# Reshaping a minibinder against an NlpC/P60 family protein

The target is an NlpC/P60 family protein from Nocardiaceae: MPSTHGAQALAAAESKIGSPYVWGATGPNAFDCSGLVQWAYKQAGISVPRTTYDQVNGGSPVDKGSLQPGDLVLFDGANHVGLYAGNGTVVHAPTSGQPVKQAPLDSMPFYAARRY

The starting design is a 93-residue minibinder: QNYIKFTKEERKRLLQFLNFVLRSGVISKSIYKKYKKVIKNGTDDEVLKVINEMMDFMRKQYKKAKGDDSEETYSGFRKLMNKYMRHIFKYYQ

In silico complex, binder last:
């Protein structure tokens, strides 16, 4: 079952679909990948570290088969992060030139998942 | 809008990335000199703008070399930039 904080964070991140990607941005109008996650959880009252490499070490580990909405999904050896949005999708700030959007979970190489 | 801030040490290391961008052929010597001055003496917002402009130049070159807009290409570009950014910044992607 999804946590109340995870659901709140996911809703916050989803409210930012269409926002531009800017490296080094932490919201509320532009984000990088880990900045979106951090900003989203802040709206739920939860502190999440700034970078993917610290985010991958916090919270509790989650198996890919046990993902719940709002879980952090780390991709490419923690080079990238998004929030699990259910139904095999993530919401993320993908890269320069692309907006915050949903993408298939399996379009990126799964590395780890964390529940905060 | 909130952005990261830059220490003096991070600005010094960012000059290494600027040198890489120059060697990659995506900026002129005139632009290099302008960016160097901003990195050394500019505000955090000005430095952030320069970083994002450099990343955009590199992204366009990377995309042209790969010839597509696939997620594999986006992933490859993210890995390349993260290599330099992790070297420069402890707490940023």
């Amino acid at each position: 079952m999804p946590s109340t904080h995870g659901a709140q964070a996911l809703a916050a991140a989803e409210s930012k679909i269409g926002s531009p990607y800017v490296w080094g941005a932490t919201g509320p109008n532009a984000f990088d990948c880990s900045g979106l996650v951090q900003w989203a959880y802040k709206q739920a009252g939860i502190s999440v570290p700034r970078t993917t490499y610290d985010q991958v070490n916090g919270g509790s580990p989650v198996d890919k088969g046990s993902l719940q909405p709002g879980d952090l999904v780390l991709f490419d050896g923690a080079n990238h992060v998004g929030l699990y949005a259910g139904n095999g999708t993530v919401v993320h700030a993908p890269t320069s030139g692309q907006p915050v959007k949903q993408a298939p979970l399996d379009s990126m190489p799964f590395y780890a998942a964390r529940r905060y | 809008q909130n952005y990261i801030k830059f220490t003096k040490e991070e600005r010094k290391r960012l000059l290494q990335f600027l040198n890489f961008v120059l060697r990659s052929g995506v900026i002129s010597k005139s632009i290099y000199k302008k960016y160097k001055k901003v990195i050394k003496n500019g505000t955090d917002d000005e430095v952030l703008k320069v970083i994002n402009e450099m990343m955009d130049f590199m992204r366009k070159q990377y995309k042209k070399a790969k010839g597509d807009d696939s997620e594999e290409t986006y992933s490859g570009f993210r890995k390349l930039m993260n290599k330099y950014m992790r070297h420069i910044f402890k707490y940023y992607q």

The site is made largely of target loops. On one side, the binder surrounds target Trp23 with Ile4, Phe6, Leu48, Ile51, Met55, Met85, Phe89 and Tyr92, while its Asn52 hydrogen-bonds to that tryptophan's backbone. On the other, the binder's third and fourth helices meet a more polar target stretch, Pro94 to Gln98. The fourth helix also reaches target Tyr53, Asn79 and His80.

All structures and binding effects here come from computer prediction, not laboratory measurement. Each mutant carries swaps in the binder and is compared with the working design, the best one so far.

## 1. Leu48Trp

When Leu48Trp enters the starting design, predicted binding weakens. The tryptophan keeps leucine's contact with target Trp23 and adds Gly24, but binder Ile4, Phe6 and Ile51 lose their hold on Trp23. The large ring may crowd out its neighbours, and the swap is dropped.

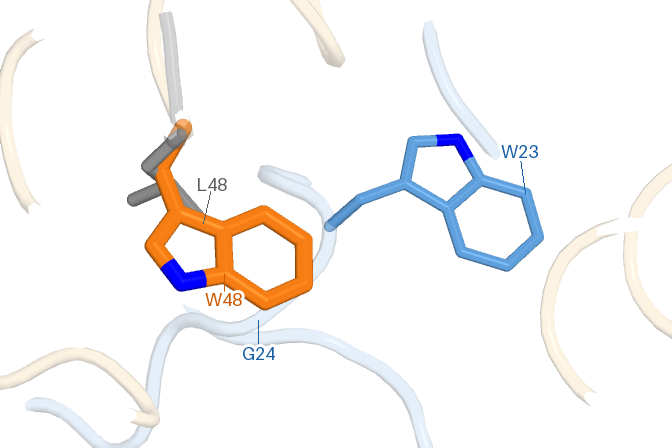
Leu48Trp, with the old side chain gray, the new one orange, and target Trp23 and Gly24 blue. Dashes in these pictures mark polar contacts in a single prediction; the text follows the consensus of the predictions, so the two can differ.

## 2. Glu71Leu and Tyr91Asn

The Glu71Leu and Tyr91Asn mutant's affinity is expected to sink below the working design's. Leu71 rests against target Ser107, which glutamate only brushed, while position 91 stays marginal near target Thr51. These contacts do not explain the loss. Neither swap is kept.

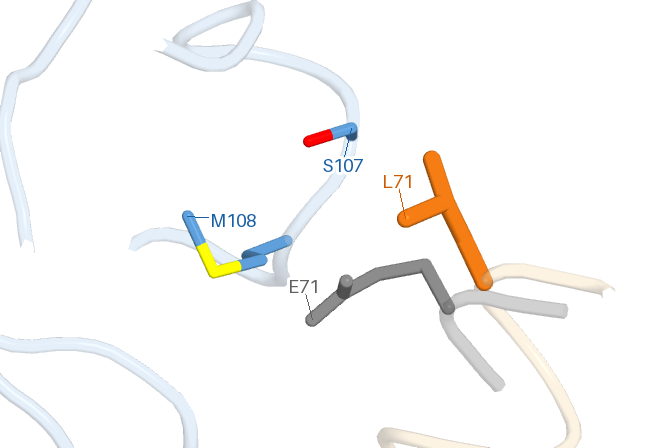
Glu71Leu beside target Ser107 and Met108.

## 3. Tyr3Lys

With Tyr3Lys, modelled binding is essentially unaffected. This loop position gives up its contact with target Ala25. Elsewhere, binder Arg86 gains hydrogen bonds to target Thr52 and Ala78, while binder Asp56 loses its bond to target Ser96. The changes may cancel, and Tyr3 stays.

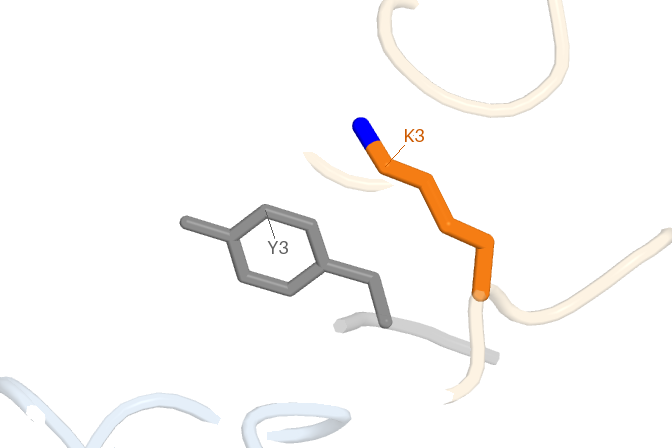
Tyr3Lys, with the old binder overlaid on the new pose and no target residue near enough to draw.

## 4. Leu48Phe

Set against the working design, the Leu48Phe mutant is predicted to bind tighter. From the third helix, phenylalanine spreads across target Val22, Trp23 and Gly24, where leucine reached only Trp23. Since tryptophan did worse here, the space seems to suit an aromatic ring of moderate size. Phe48 is carried forward.

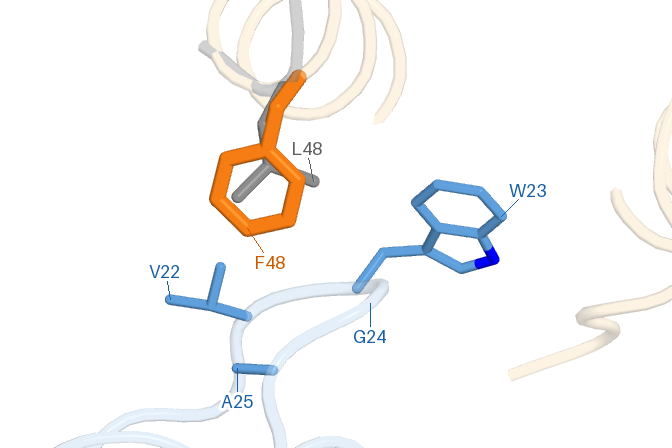
Leu48Phe with target Val22, Trp23, Gly24 and Ala25.

## 5. Tyr74Ile and Arg86Lys

The computed effect of Tyr74Ile with Arg86Lys is improved binding. Ile74 still lies against target Gln98, but gives up tyrosine's contacts with Pro94 and Thr95 and its hydrogen bonds to Gln98 and Lys101. Lys86 only grazes target Tyr53 and Asn79, to which arginine was hydrogen-bonded.

Such losses hardly explain a gain. The helices may settle better, since binder Met55 now meets target Ser96 and binder Phe77 meets target Thr95. Both swaps join the working design.

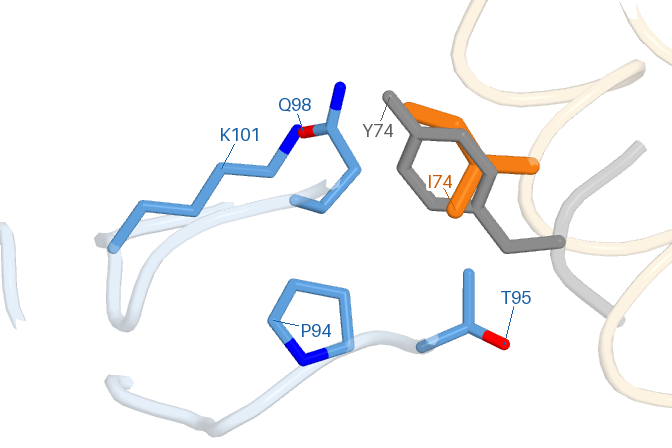
Tyr74Ile among target Pro94, Thr95, Gln98 and Lys101.

## 6. Ile51Val, Met55Asn, Arg59Met and Met81Glu

When Ile51Val, Met55Asn, Arg59Met and Met81Glu are introduced together, predicted binding improves. Val51 stays against target Trp23, while Asn55 largely withdraws from Trp23 and Ser96. Met59 loses arginine's hydrogen bond to the target's Ser96 backbone but lies along Ser96 and Gln98.

Met81 had no lasting target contact, whereas Glu81 hydrogen-bonds to target Thr95 and to both the side chain and backbone of Ser96. A carboxylate is a natural partner for hydroxyls and backbone NH groups, though this mutant cannot assign credit to any one swap. All four are kept.

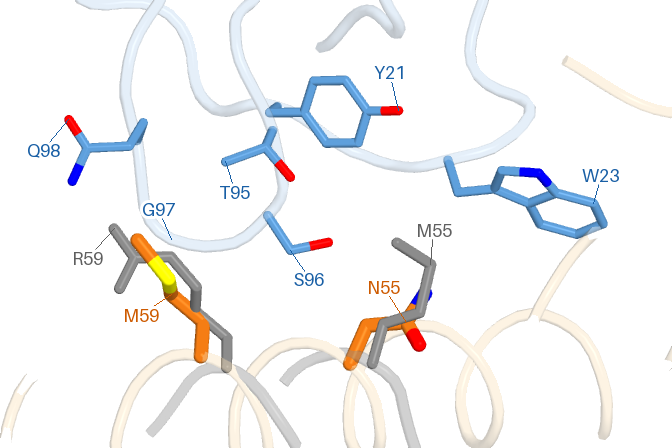
Arg59Met and Met55Asn near target Trp23, Ser96 and Gln98.

## 7. Phe6Leu, Phe48His, Phe89Leu and Tyr92Phe

With Phe6Leu, Phe48His, Phe89Leu and Tyr92Phe, affinity is expected to fall below the working design's. All four original rings touched target Trp23. Leu89 still does, but Leu6 loses contact, His48 only skims it, and Phe92 shifts to target Tyr53. The enclosure around the tryptophan appears to loosen, and the set is discarded.

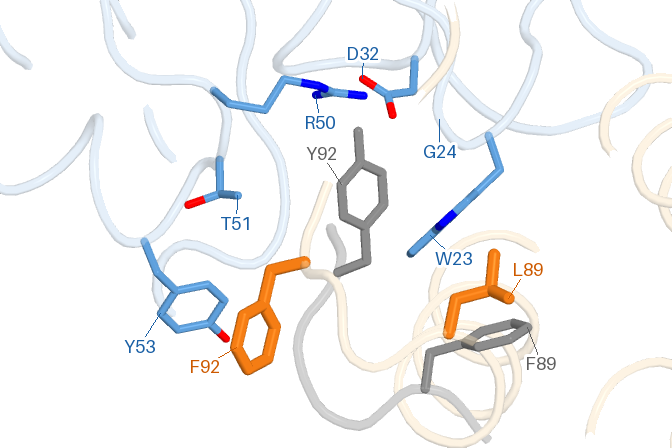
Tyr92Phe and Phe89Leu with target Trp23, Arg50 and Tyr53.

## 8. Asn52Tyr and Gln93Ala

For Asn52Tyr with Gln93Ala, modelled binding suffers badly. Tyr52 loses asparagine's packing and its hydrogen bond to the target's Trp23 backbone, perhaps because a bulky ring cannot sit where a small amide did. Ala93 loses the backbone hydrogen bond to target Ser34 and the contact with Tyr53. The two effects are not separated here, and neither swap is kept.

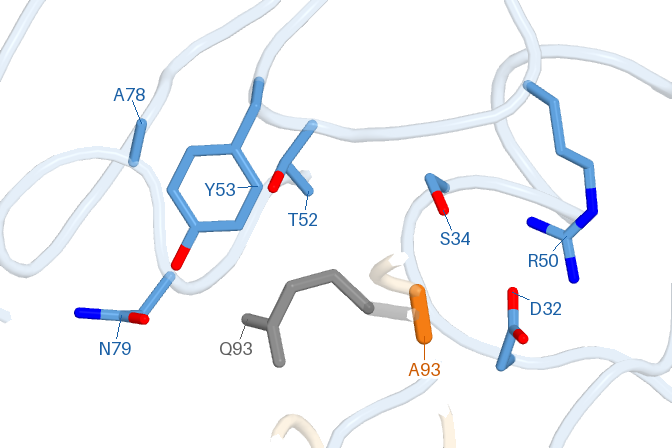
Gln93Ala near target Ser34, Arg50, Thr52 and Tyr53.

## 9. Tyr92Trp

Compared with the working design, the Tyr92Trp mutant is predicted to bind more weakly. Either ring lies against target Trp23, so the contacts offer no clear reason, though the larger one may fit less comfortably. Tyr92 stays.

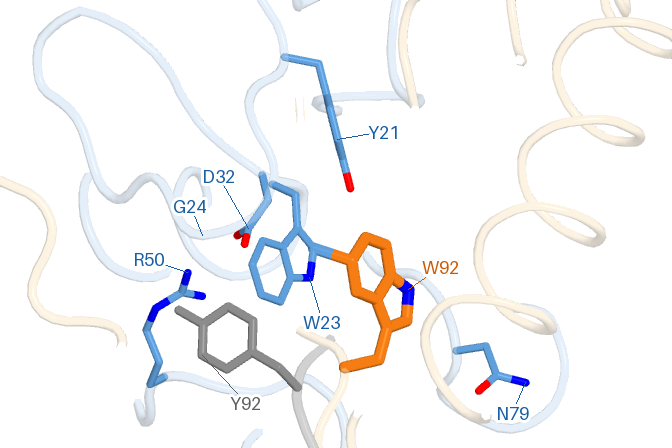
Tyr92Trp beside target Trp23, Asp32 and Arg50.

## 10. Ile4Thr, Ser75His, Phe77Asn and Arg78His

The computed effect of Ile4Thr, Ser75His, Phe77Asn and Arg78His is sharply reduced binding. The mutant cannot be placed reliably, so only the old contacts can be read. Ile4 covered target Trp23 and Gly24, Phe77 met target Thr95, and Arg78 lay along target His80, Thr95 and Met108, while Ser75 was peripheral. Packing plausibly suffers on both sides of the site. The working design is unchanged.

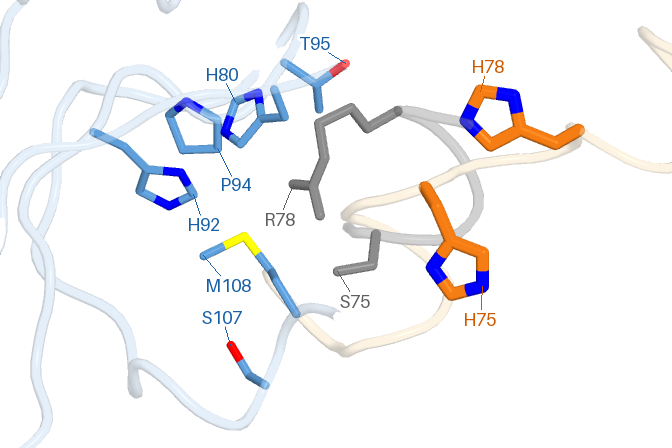
Arg78His and Ser75His, overlaid on the earlier pose, with target His80, Thr95, Ser107 and Met108.

## 11. Asp56Lys, Asp69Glu, Asn82Tyr and Met85Arg

When Asp56Lys, Asp69Glu, Asn82Tyr and Met85Arg go in, predicted binding weakens greatly, and no dependable pose emerges. The aspartates had little target contact, but Asn82 hydrogen-bonded to the target's Asn79 backbone and Met85 touched target Trp23. Burying arginine's charge in that hydrophobic cluster could be costly, although no swap is tested alone. None is retained.

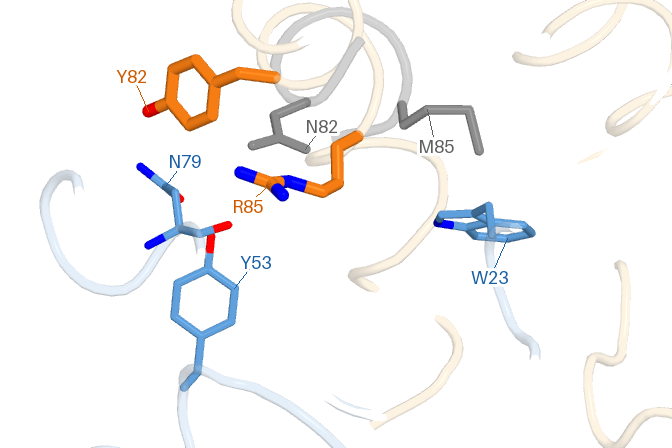
Met85Arg and Asn82Tyr, overlaid on the earlier pose, with target Trp23, Tyr53 and Asn79.

## 12. Phe48Leu, Ile74Glu, Glu81Met and Lys86Arg

The affinity of the Phe48Leu, Ile74Glu, Glu81Met and Lys86Arg mutant is expected to drop below the working design's. Glu74 gains a salt bridge to target Lys101. However, Leu48 no longer reaches target Val22 and Gly24, Met81 forfeits the hydrogen bonds to target Thr95 and Ser96, and Arg86 bonds to target Asn79 but not Tyr53. The salt bridge apparently cannot cover these losses, and the mutant is set aside.

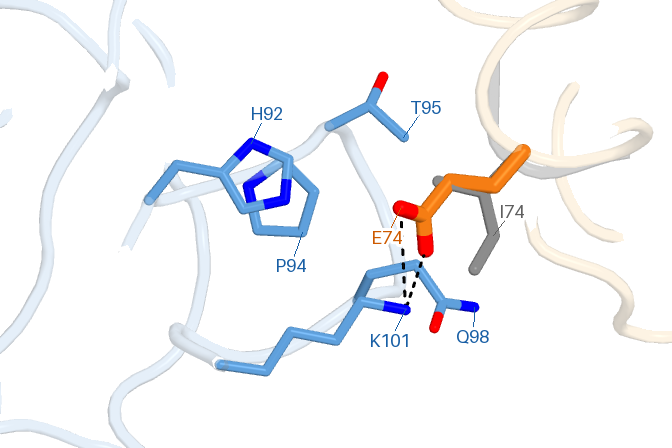
Ile74Glu with target Pro94, Gln98 and Lys101.

## 13. Gln93Ile

As for Gln93Ile, modelled binding is about the same. The binder's last residue trades its backbone hydrogen bond to target Ser34 and its packing against Tyr53 for scattered light touches. Those interactions thus seem dispensable, hinting that Asn52Tyr was the costlier swap in mutant 8. Gln93 stays.

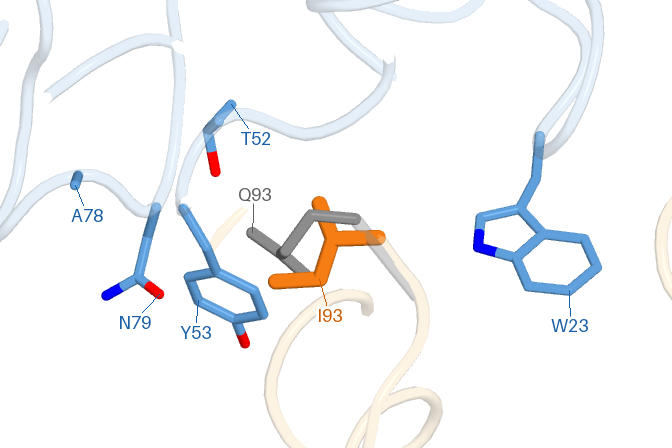
Gln93Ile near target Trp23, Thr52, Tyr53 and Asn79.

## 14. Ile74Asn and Tyr92Asp

Against the working design, the Ile74Asn and Tyr92Asp mutant is predicted to bind far more weakly, and its placement is uncertain. Ile74 had rested on target Gln98, and Tyr92 on target Trp23. Short polar replacements probably remove useful packing surface, and aspartate would bring a charge to the hydrophobic cluster's edge. Both are dropped.

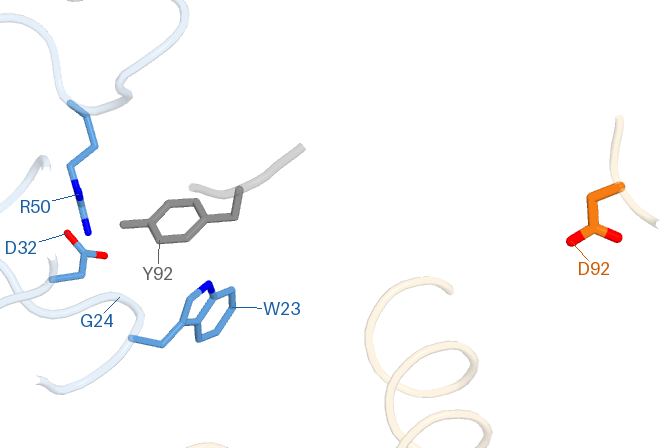
Tyr92Asp, overlaid on the earlier pose, with target Trp23, Gly24, Asp32 and Arg50.

## 15. Phe6Arg

The computed effect of Phe6Arg is a large loss of binding. Phenylalanine pressed against target Trp23, whereas arginine finds no stable partner on the target. Binder Ile4 and Val51 also come away from Trp23, suggesting that the ring helps organize its neighbours. Phe6 stays.

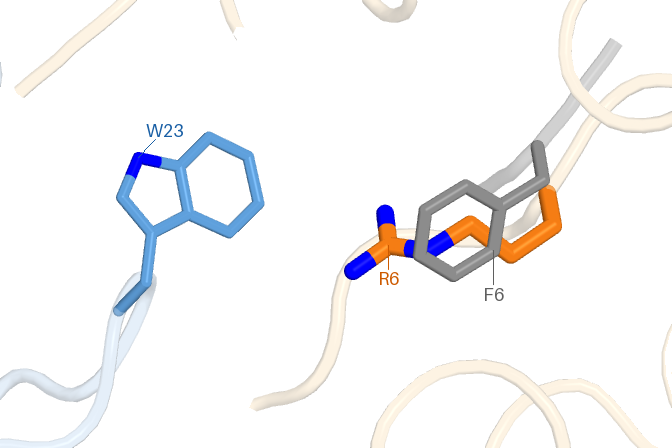
Phe6Arg beside target Trp23.

## 16. Glu81Met

When Glu81Met alone is introduced, predicted binding weakens greatly. The hydrogen bonds to target Thr95 and Ser96 vanish, and methionine puts no lasting contact in their place. This reversal isolates one swap from mutant 6 and supports Glu81 as a polar anchor. The milder loss in mutant 12 suggests that its other swaps partly compensated. Glu81 is kept.

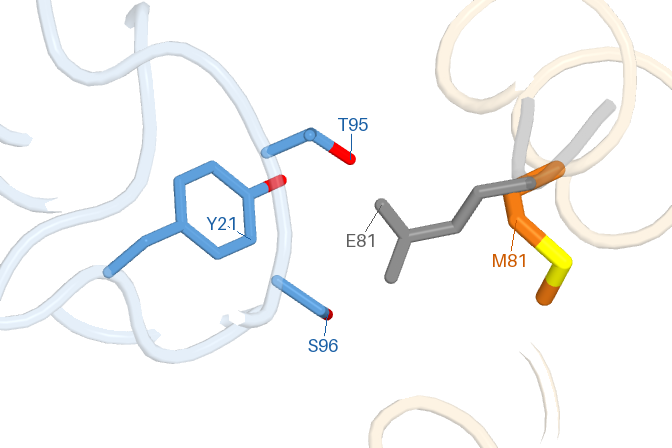
Glu81Met with target Tyr21, Thr95 and Ser96.

## The final design and what the target wants

The best design overall is mutant 6, predicted to bind far better than the start, with a confidently modelled interface. It carries Leu48Phe, Ile51Val, Met55Asn, Arg59Met, Tyr74Ile, Met81Glu and Arg86Lys.

Final sequence: QNYIKFTKEERKRLLQFLNFVLRSGVISKSIYKKYKKVIKNGTDDEVFKVVNEMNDFMMKQYKKAKGDDSEETISGFRKLENKYMKHIFKYYQ

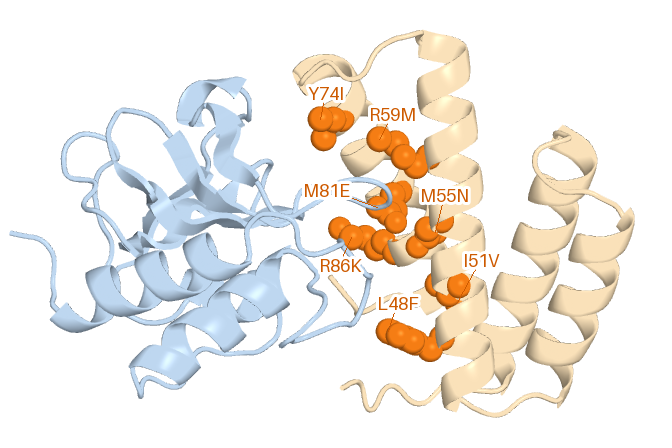
The final complex, with the target pale blue, the binder pale orange and side chains changed from the start as orange spheres.

The predictions favor a snug hydrophobic enclosure for target Trp23. Single swaps support phenylalanine at binder positions 6 and 48, and tyrosine over tryptophan at 92. Binder Ile4, Val51, Met85 and Phe89 complete the lining, while the small amide of Asn52 holds the target backbone.

They also favor a hydrogen-bond acceptor facing target Thr95 and Ser96, supplied by binder Glu81. Around it, binder Met59, Ile74, Phe77 and Arg78 provide packing surface, while polar Asn82 and Lys86 hydrogen-bond to target Asn79 in the final model. These supporting positions changed only in groups, so their individual preferences are less certain. Binder positions 3 and 93 appear more tolerant.

The predictions argue against tryptophan at 48 or 92, charged replacements around target Trp23, and giving up the carboxylate at 81 for a nonpolar side chain.